# Varying a nanobody against a DUF4325 domain-containing protein

The nanobody covered a mostly helical patch on a DUF4325 domain-containing protein from the Patescibacteria group. Much of this surface consisted of alanine, serine and threonine, whose small side chains let a binder approach the helix closely.

Target sequence: MTIQISKYGSLLVSRPAGHDAYLSAKAYLLNDSLDKIELDFSGVEVMTPSWLDEFLTPLKKEYGNKVELKFIENPTVQASLATISASEGK

Starting nanobody: QVQLQESGGGLVQPGGSLRLSCAASGGSISNYVLSWVRQAPGEGREWVSSISASGKVIFYADSVKGRFTIARDNVKNTLYLLMDSLKSDDTAVYYCAKYEIYKGRKHTMHWGQGTQVTVSS

Folding the sequences together gives this model.
Amino acid sequence: MTIQISKYGSLLVSRPAGHDAYLSAKAYLLNDSLDKIELDFSGVEVMTPSWLDEFLTPLKKEYGNKVELKFIENPTVQASLATISASEGK
Amino acid sequence: QVQLQESGGGLVQPGGSLRLSCAASGGSISNYVLSWVRQAPGEGREWVSSISASGKVIFYADSVKGRFTIARDNVKNTLYLLMDSLKSDDTAVYYCAKYEIYKGRKHTMHWGQGTQVTVSS
């Protein structure tokens, strides 16, 4: 399945908003039978590590290698991804 | 194969300043997000700062915001960290890292060997 990240907004900056987006995705979109979860970052204007950490980190913990990222050319998306990746493995 | 080498660490007093450098070789850094990460003895890795490929998007950890400045020089193939107002809690080995972005599933961090920063009174 594909999740369009910009459906949660184009300015994705706060930790509470990222948490709410994760809970919404878990409740309405995700299930145990998914083979692949594609996250489409097209349409995102601004993202912060705080928002992304609340959404992506628990998603990858639950689904692991089933999570794929697409359209990550936006510089704030790339920097946020690098930031949370640098903090992983603790 | 881009290889990273950190330098500029040393022993400083609290309140002092250091400038760290990360020289890249074996390829250009111009297409990578670059980061500084540190590790104190017996601790996990702590992210410090990241800078986008263009240099226009910059993030700092709350613990260093207002004290540290990240910069990149793509022509000199070098990443910098200017550290001001150093505290004992800043004592760590500092690593520079590049974030590789691949189509599909794989995203990887690659590290240098580190440079020791020691802040002691």
């Amino acid at each position: 399945m594909t999740i369009q990240i910009s459906k949660y907004g184009s300015l994705l900056v706060s930790r509470p908003a990222g948490h709410d987006a994760y809970l919404s995705a878990k409740a309405y979109l995700l299930n145990d039978s998914l083979d692949k979860i594609e996250l489409d970052f097209s349409g995102v204007e601004v993202m912060t590590p705080s928002w992304l950490d609340e959404f992506l980190t628990p998603l990858k913990k639950e689904y692991g290698n089933k999570v794929e990222l697409k359209f990550i050319e936006n510089p704030t998306v790339q920097a946020s991804l690098a930031t949370i990746s640098a903090s992983e493995g603790k | 194969q881009v290889q990273l080498q950190e330098s500029g660490g040393g022993l400083v007093q609290p309140g002092g300043s250091l400038r760290l450098s990360c020289a890249a070789s074996g390829g250009s850094i111009s297409n990578y997000v670059l980061s500084w990460v540190r590790q104190a003895p017996g601790e996990g890795r702590e992210w410090v700062s990241s800078i986008s490929a263009s240099g226009k998007v910059i993030f700092y950890a709350d613990s260093v915001k207002g004290r540290f400045t990240i910069a990149r020089d793509n022509v000199k193939n070098t990443l910098y960290l200017l550290m001001d107002s150093l505290k004992s809690d800043d004592t760590a080995v500092y690593y520079c890292a590049k974030y590789e972005i691949y189509k599909g599933r794989k995203h990887t961090m690659h590290w240098g060997q580190g440079t020791q920063v020691t802040v002691s009174s």

All complexes of target and binder were modelled, and every outcome drawn from them is a prediction rather than a measurement. Numbering runs sequentially along each chain and follows no antibody scheme.

At the start, binder residues V33, W47, S50, V57, F59, Y99, I101 and M109 met the target along its helical stretch from P75 to A86. Off to one side, binder R105 formed a salt bridge with target E68, and binder H107 touched target L69. Each mutant was made from the best design so far and compared with it.

## Y102K

Binder Y102, in CDR3, had no consistent contact with the target. Replacing it with lysine gave a mutant that ranked worse than the start. It could not be placed reliably on the target, and the contacts offered no explanation.

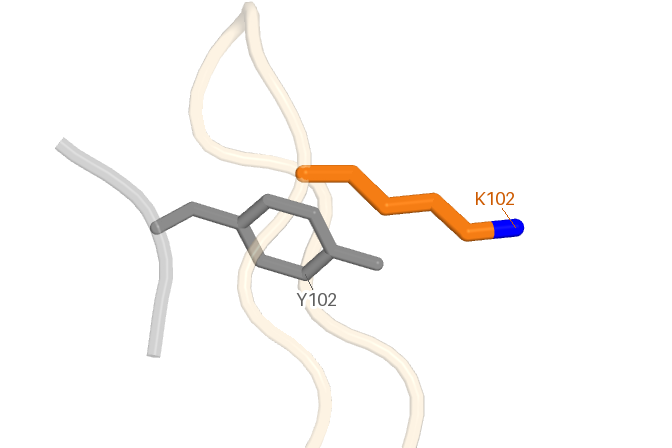
Y102K is overlaid on the earlier pose with the old side chain gray and the new one orange; target residues, blue in close-ups, are too distant to appear. Dashes in these pictures mark polar contacts in a single prediction; the text goes by what most predictions agree on, which may be fewer bonds.

## S35D

In CDR1, binder S35 only grazed target A82. With aspartate there, predicted affinity decreased, and no dependable pose emerged. A charged group probably fitted poorly so near the helix, where it would lose water without gaining a partner.

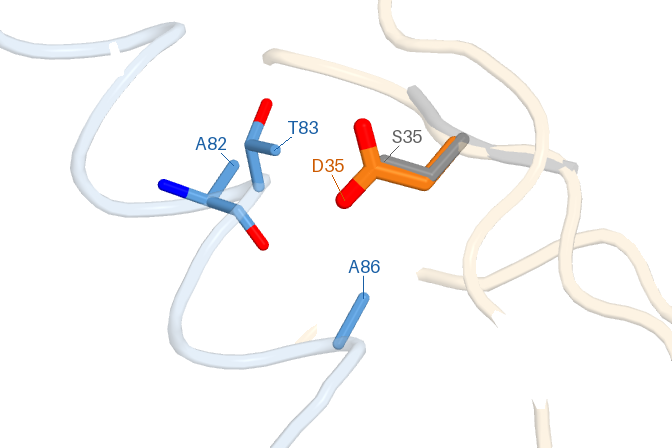
S35D is superimposed on the earlier pose beside target A82, T83 and A86.

## Y99I

Isoleucine replaced binder Y99, a CDR3 residue that lay against target L81, A82 and S85. The mutant was predicted to bind more weakly. Its placement was uncertain, but a shorter, branched side chain may not have covered the helix as the flat ring did.

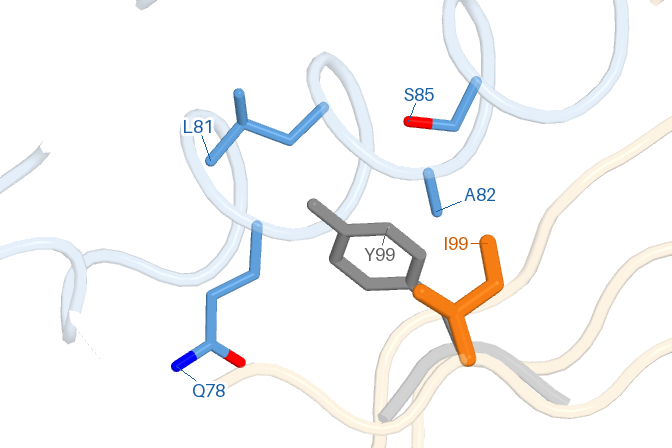
Y99I is set on the earlier pose with target Q78, L81, A82 and S85.

## M109Y

Binder M109, also in CDR3, rested on target S85 and A86 and was changed to tyrosine. The modelled interaction got weaker, with no clear binding arrangement. Methionine can bend to follow a surface, which the bulkier, rigid ring perhaps could not.

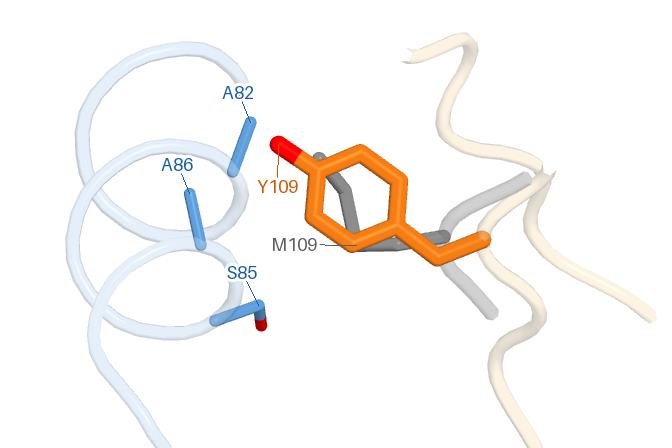
M109Y is overlaid on the earlier pose near target A82, S85 and A86.

## F59Y

This mutation added a hydroxyl to binder F59, the CDR2 ring touching target P49 and A79. The result was a predicted loss, so the starting design remained the best so far. No trustworthy pose was obtained, though the hydroxyl may have lacked room or a hydrogen-bond partner.

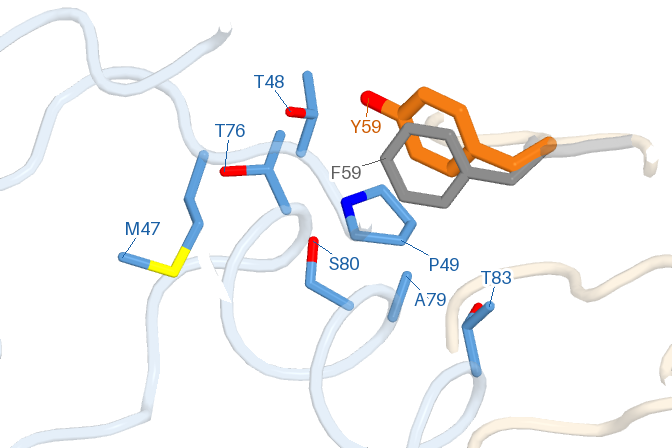
F59Y is shown on the earlier pose among target residues including P49, T76, A79 and S80.

## S54D

Binder S54, a CDR2 residue without a stable target contact, became aspartate. This mutant ranked far better, and S54D was carried forward. D54 made no stable contact either, while binder H107 lost its packing on target L69. The contacts did not explain the gain; longer-range electrostatics or an effect on loop shape might have contributed.

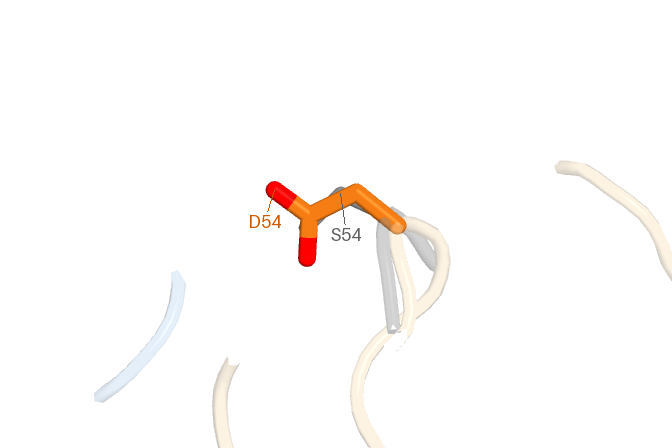
S54D is shown with no target residue near enough to draw.

## V33Y

In CDR1, binder V33 sat against target Q78, A79 and A82. When it became tyrosine, predicted affinity decreased sharply relative to the S54D design. The mutant had no convincing pose. Valine probably filled the shallow space over the alanines, where a large ring would push the partners apart.

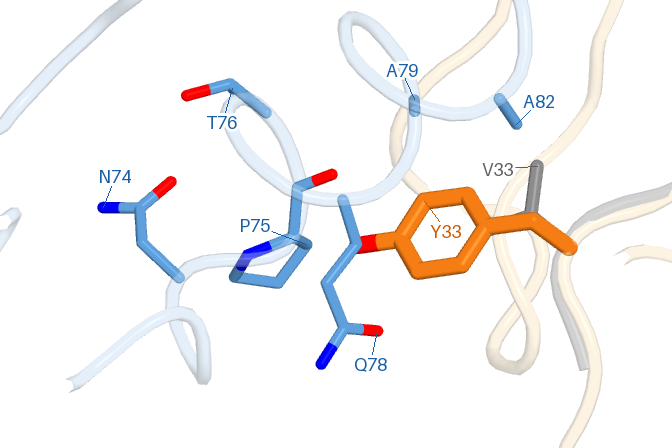
V33Y is placed on the earlier pose, with target residues including Q78, A79 and A82.

## Y99A

Alanine removed the ring with which binder Y99 covered target L81, A82 and S85. The mutant ranked worse. A99 reached only A82, and binder I101 traded its contact with target Q78 for one with L81. That adjustment apparently did not make up for the missing ring.

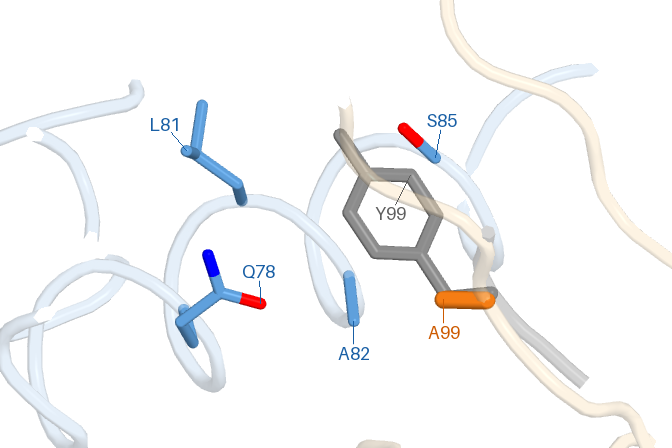
Y99A appears with target Q78, L81, A82 and S85.

## S50D

Binder S50, in CDR2, formed a hydrogen bond with target T83. Substituting aspartate brought a large predicted loss. D50 still bonded to T83 and also touched target A79, but the pose shifted and binder V57 came away from target P75. Accommodating a larger, charged group likely cost more than the added contact returned.

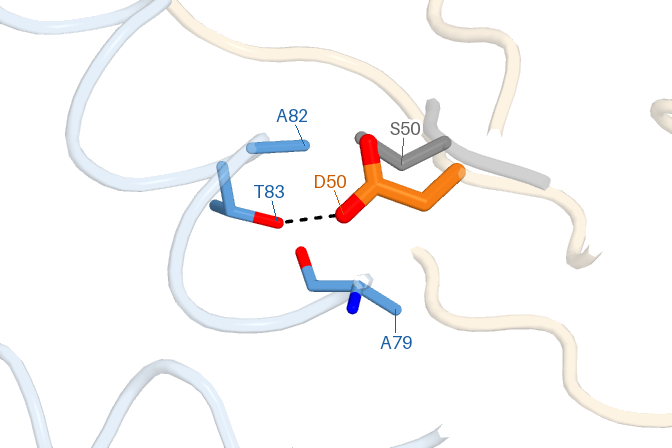
S50D is drawn beside target A79, A82 and T83.

## R105T

Threonine replaced binder R105 in CDR3. Although this arginine had paired with target E68 at the start, it held no lasting contact in the S54D design. Predicted affinity increased, and R105T was kept alongside S54D. T105 packed against E68, while binder I101 lost contact with target Q78. A compact side chain may have settled at this edge more easily than a long, mobile one.

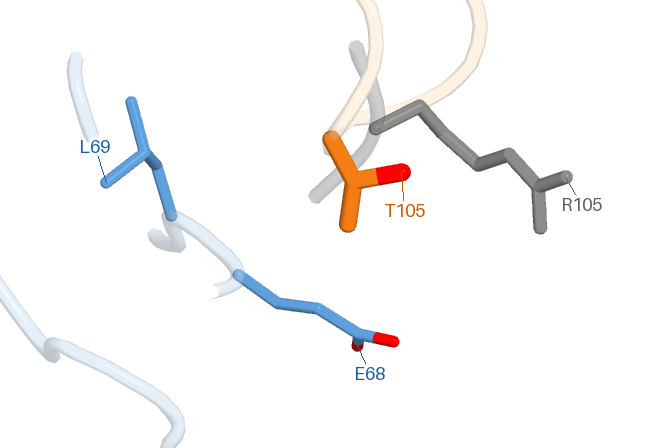
R105T is shown next to target E68 and L69.

## Y99D

Binder Y99, still lying across target L81, A82 and S85, was changed to aspartate. The modelled interaction got much weaker, and the binder's position was unresolved. The likely penalty was twofold: the ring's packing disappeared, and a charge faced leucine and alanine.

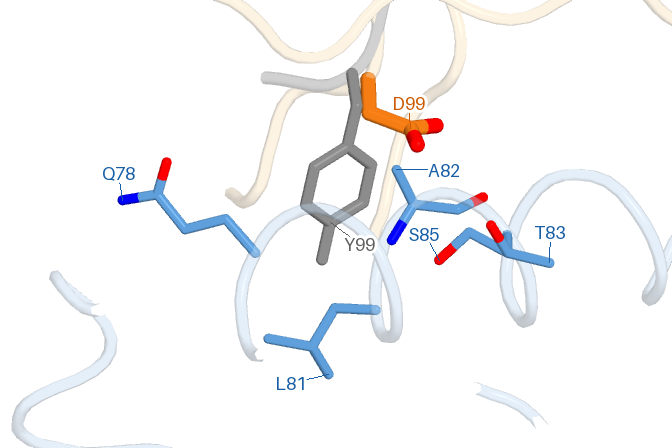
Y99D is overlaid on the earlier pose, with target residues including L81, A82 and S85.

## Y99F

Phenylalanine removed only the hydroxyl from binder Y99, opposite target L81, A82 and S85. This mutant was predicted to bind more tightly, and Y99F joined the mutations already kept. F99 touched the same target residues, suggesting that the ring supplied the useful packing and that a less polar version suited the patch.

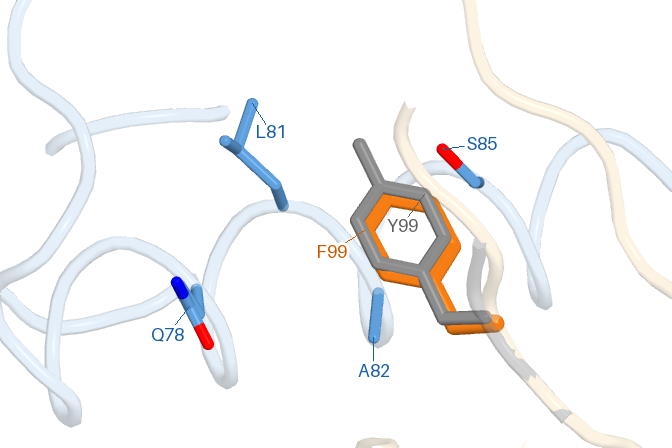
Y99F appears alongside target Q78, L81, A82 and S85.

## Y102K with S54D, Y99F and R105T

Binder Y102, still without a regular target contact, was again mutated to lysine. Predicted affinity was essentially unchanged, and tyrosine was retained. K102 also found no steady partner. Given the earlier loss, the effect of this mutation seemed to depend on the surrounding design.

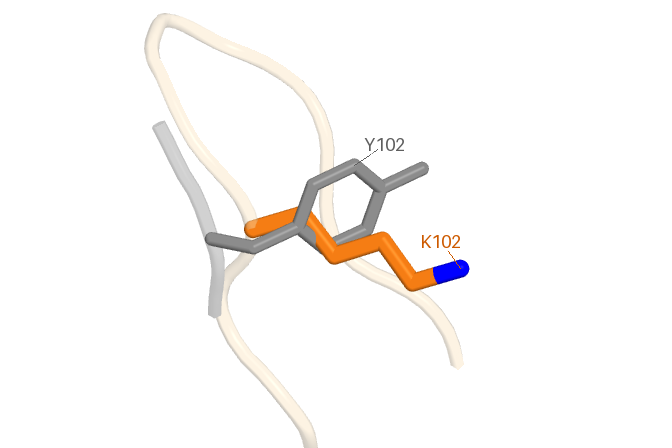
Y102K is shown without target residues, none being close enough.

## F59H

Histidine took the place of binder F59 against target P49 and A79. The mutant ranked far worse and yielded no reliable pose. Histidine and tyrosine are both more polar than phenylalanine, so their losses suggested that this site preferred a fully nonpolar ring.

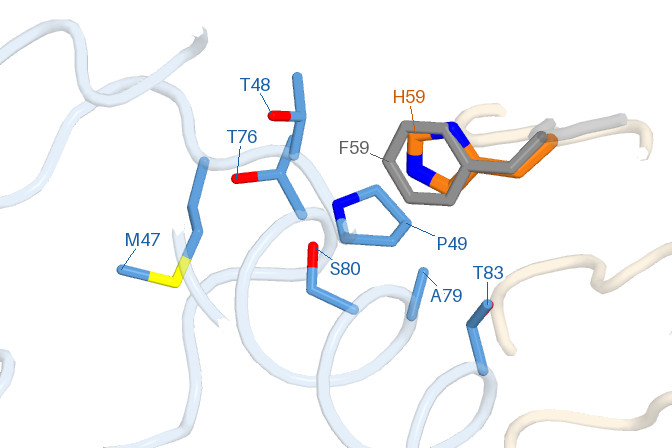
F59H is drawn among target residues including P49, T76, A79 and S80.

## F99K

Binder F99, covering target L81, A82 and S85, was exchanged for lysine. The mutant was predicted to bind much more weakly, and its contacts could not be established. As with aspartate, a charge probably made a poor substitute for a ring on this largely nonpolar patch.

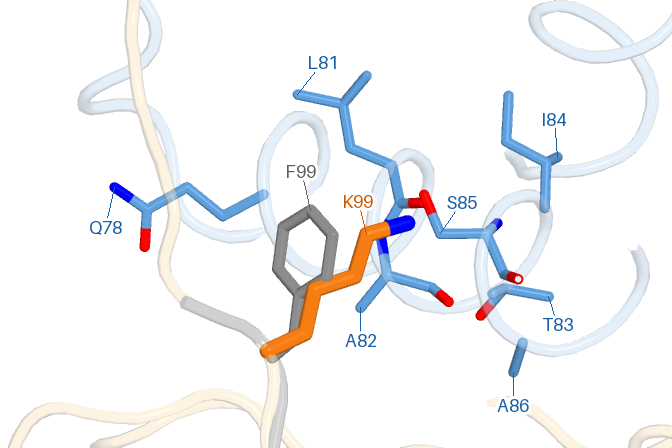
F99K is superimposed on the earlier pose, with target residues including L81, A82 and S85.

## I101E

In the best design so far, binder I101 in CDR3 touched target I72 and was again in contact with Q78. Mutation to glutamate caused a steep drop in predicted affinity. No well-defined pose resulted, but placing a carboxylate beside the hydrophobic I72 was plausibly unfavorable.

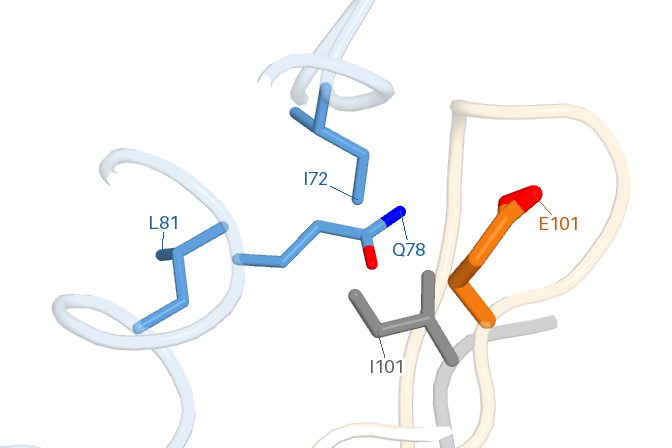
I101E is shown with target I72, Q78 and L81.

## The design with S54D, Y99F and R105T

Best sequence overall: QVQLQESGGGLVQPGGSLRLSCAASGGSISNYVLSWVRQAPGEGREWVSSISADGKVIFYADSVKGRFTIARDNVKNTLYLLMDSLKSDDTAVYYCAKFEIYKGTKHTMHWGQGTQVTVSS

This design ranked far better than the start, and its interface was predicted with moderate confidence. The original contacts along the helix remained. In addition, binder W47 reached target S87, and binder H107 formed hydrogen bonds with target K60 and S85. The contact between binder T105 and target E68 was no longer evident, leaving it a doubtful explanation for that mutation's gain.

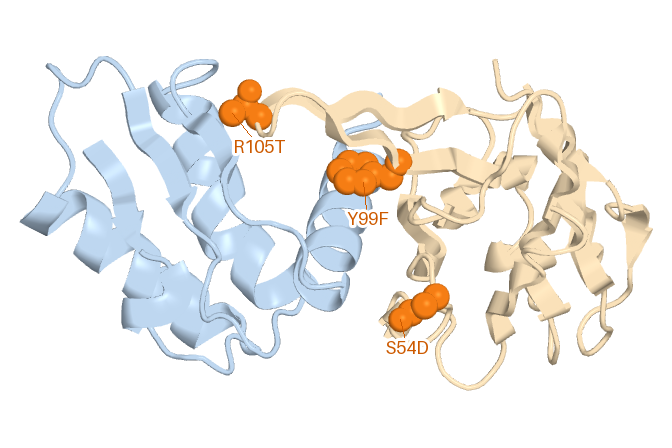
The whole final complex shows the target in pale blue, the binder in pale orange and the side chains that differ from the start as orange spheres.

## What this target wants from a binder

The predictions favored close, mostly nonpolar packing along the target helix. Phenylalanine was the best residue tried at binder position 99, over target L81, A82 and S85, and at position 59, against target P49 and A79. Around those rings, the models preferred compact V33 over the target's alanines, hydrophobic I101 beside target I72, flexible M109 on target S85 and A86, and small, neutral S50 bonded to target T83. Binder W47 and V57 also supplied packing, though neither was varied.

Outside this core, the predictions favored aspartate at binder position 54 and threonine at 105, for reasons the contacts left unclear. They argued against acidic residues at binder positions 35, 50 and 101, either charge or loss of the ring at 99, more polar rings at 59, and bulky tyrosine at 33 or 109.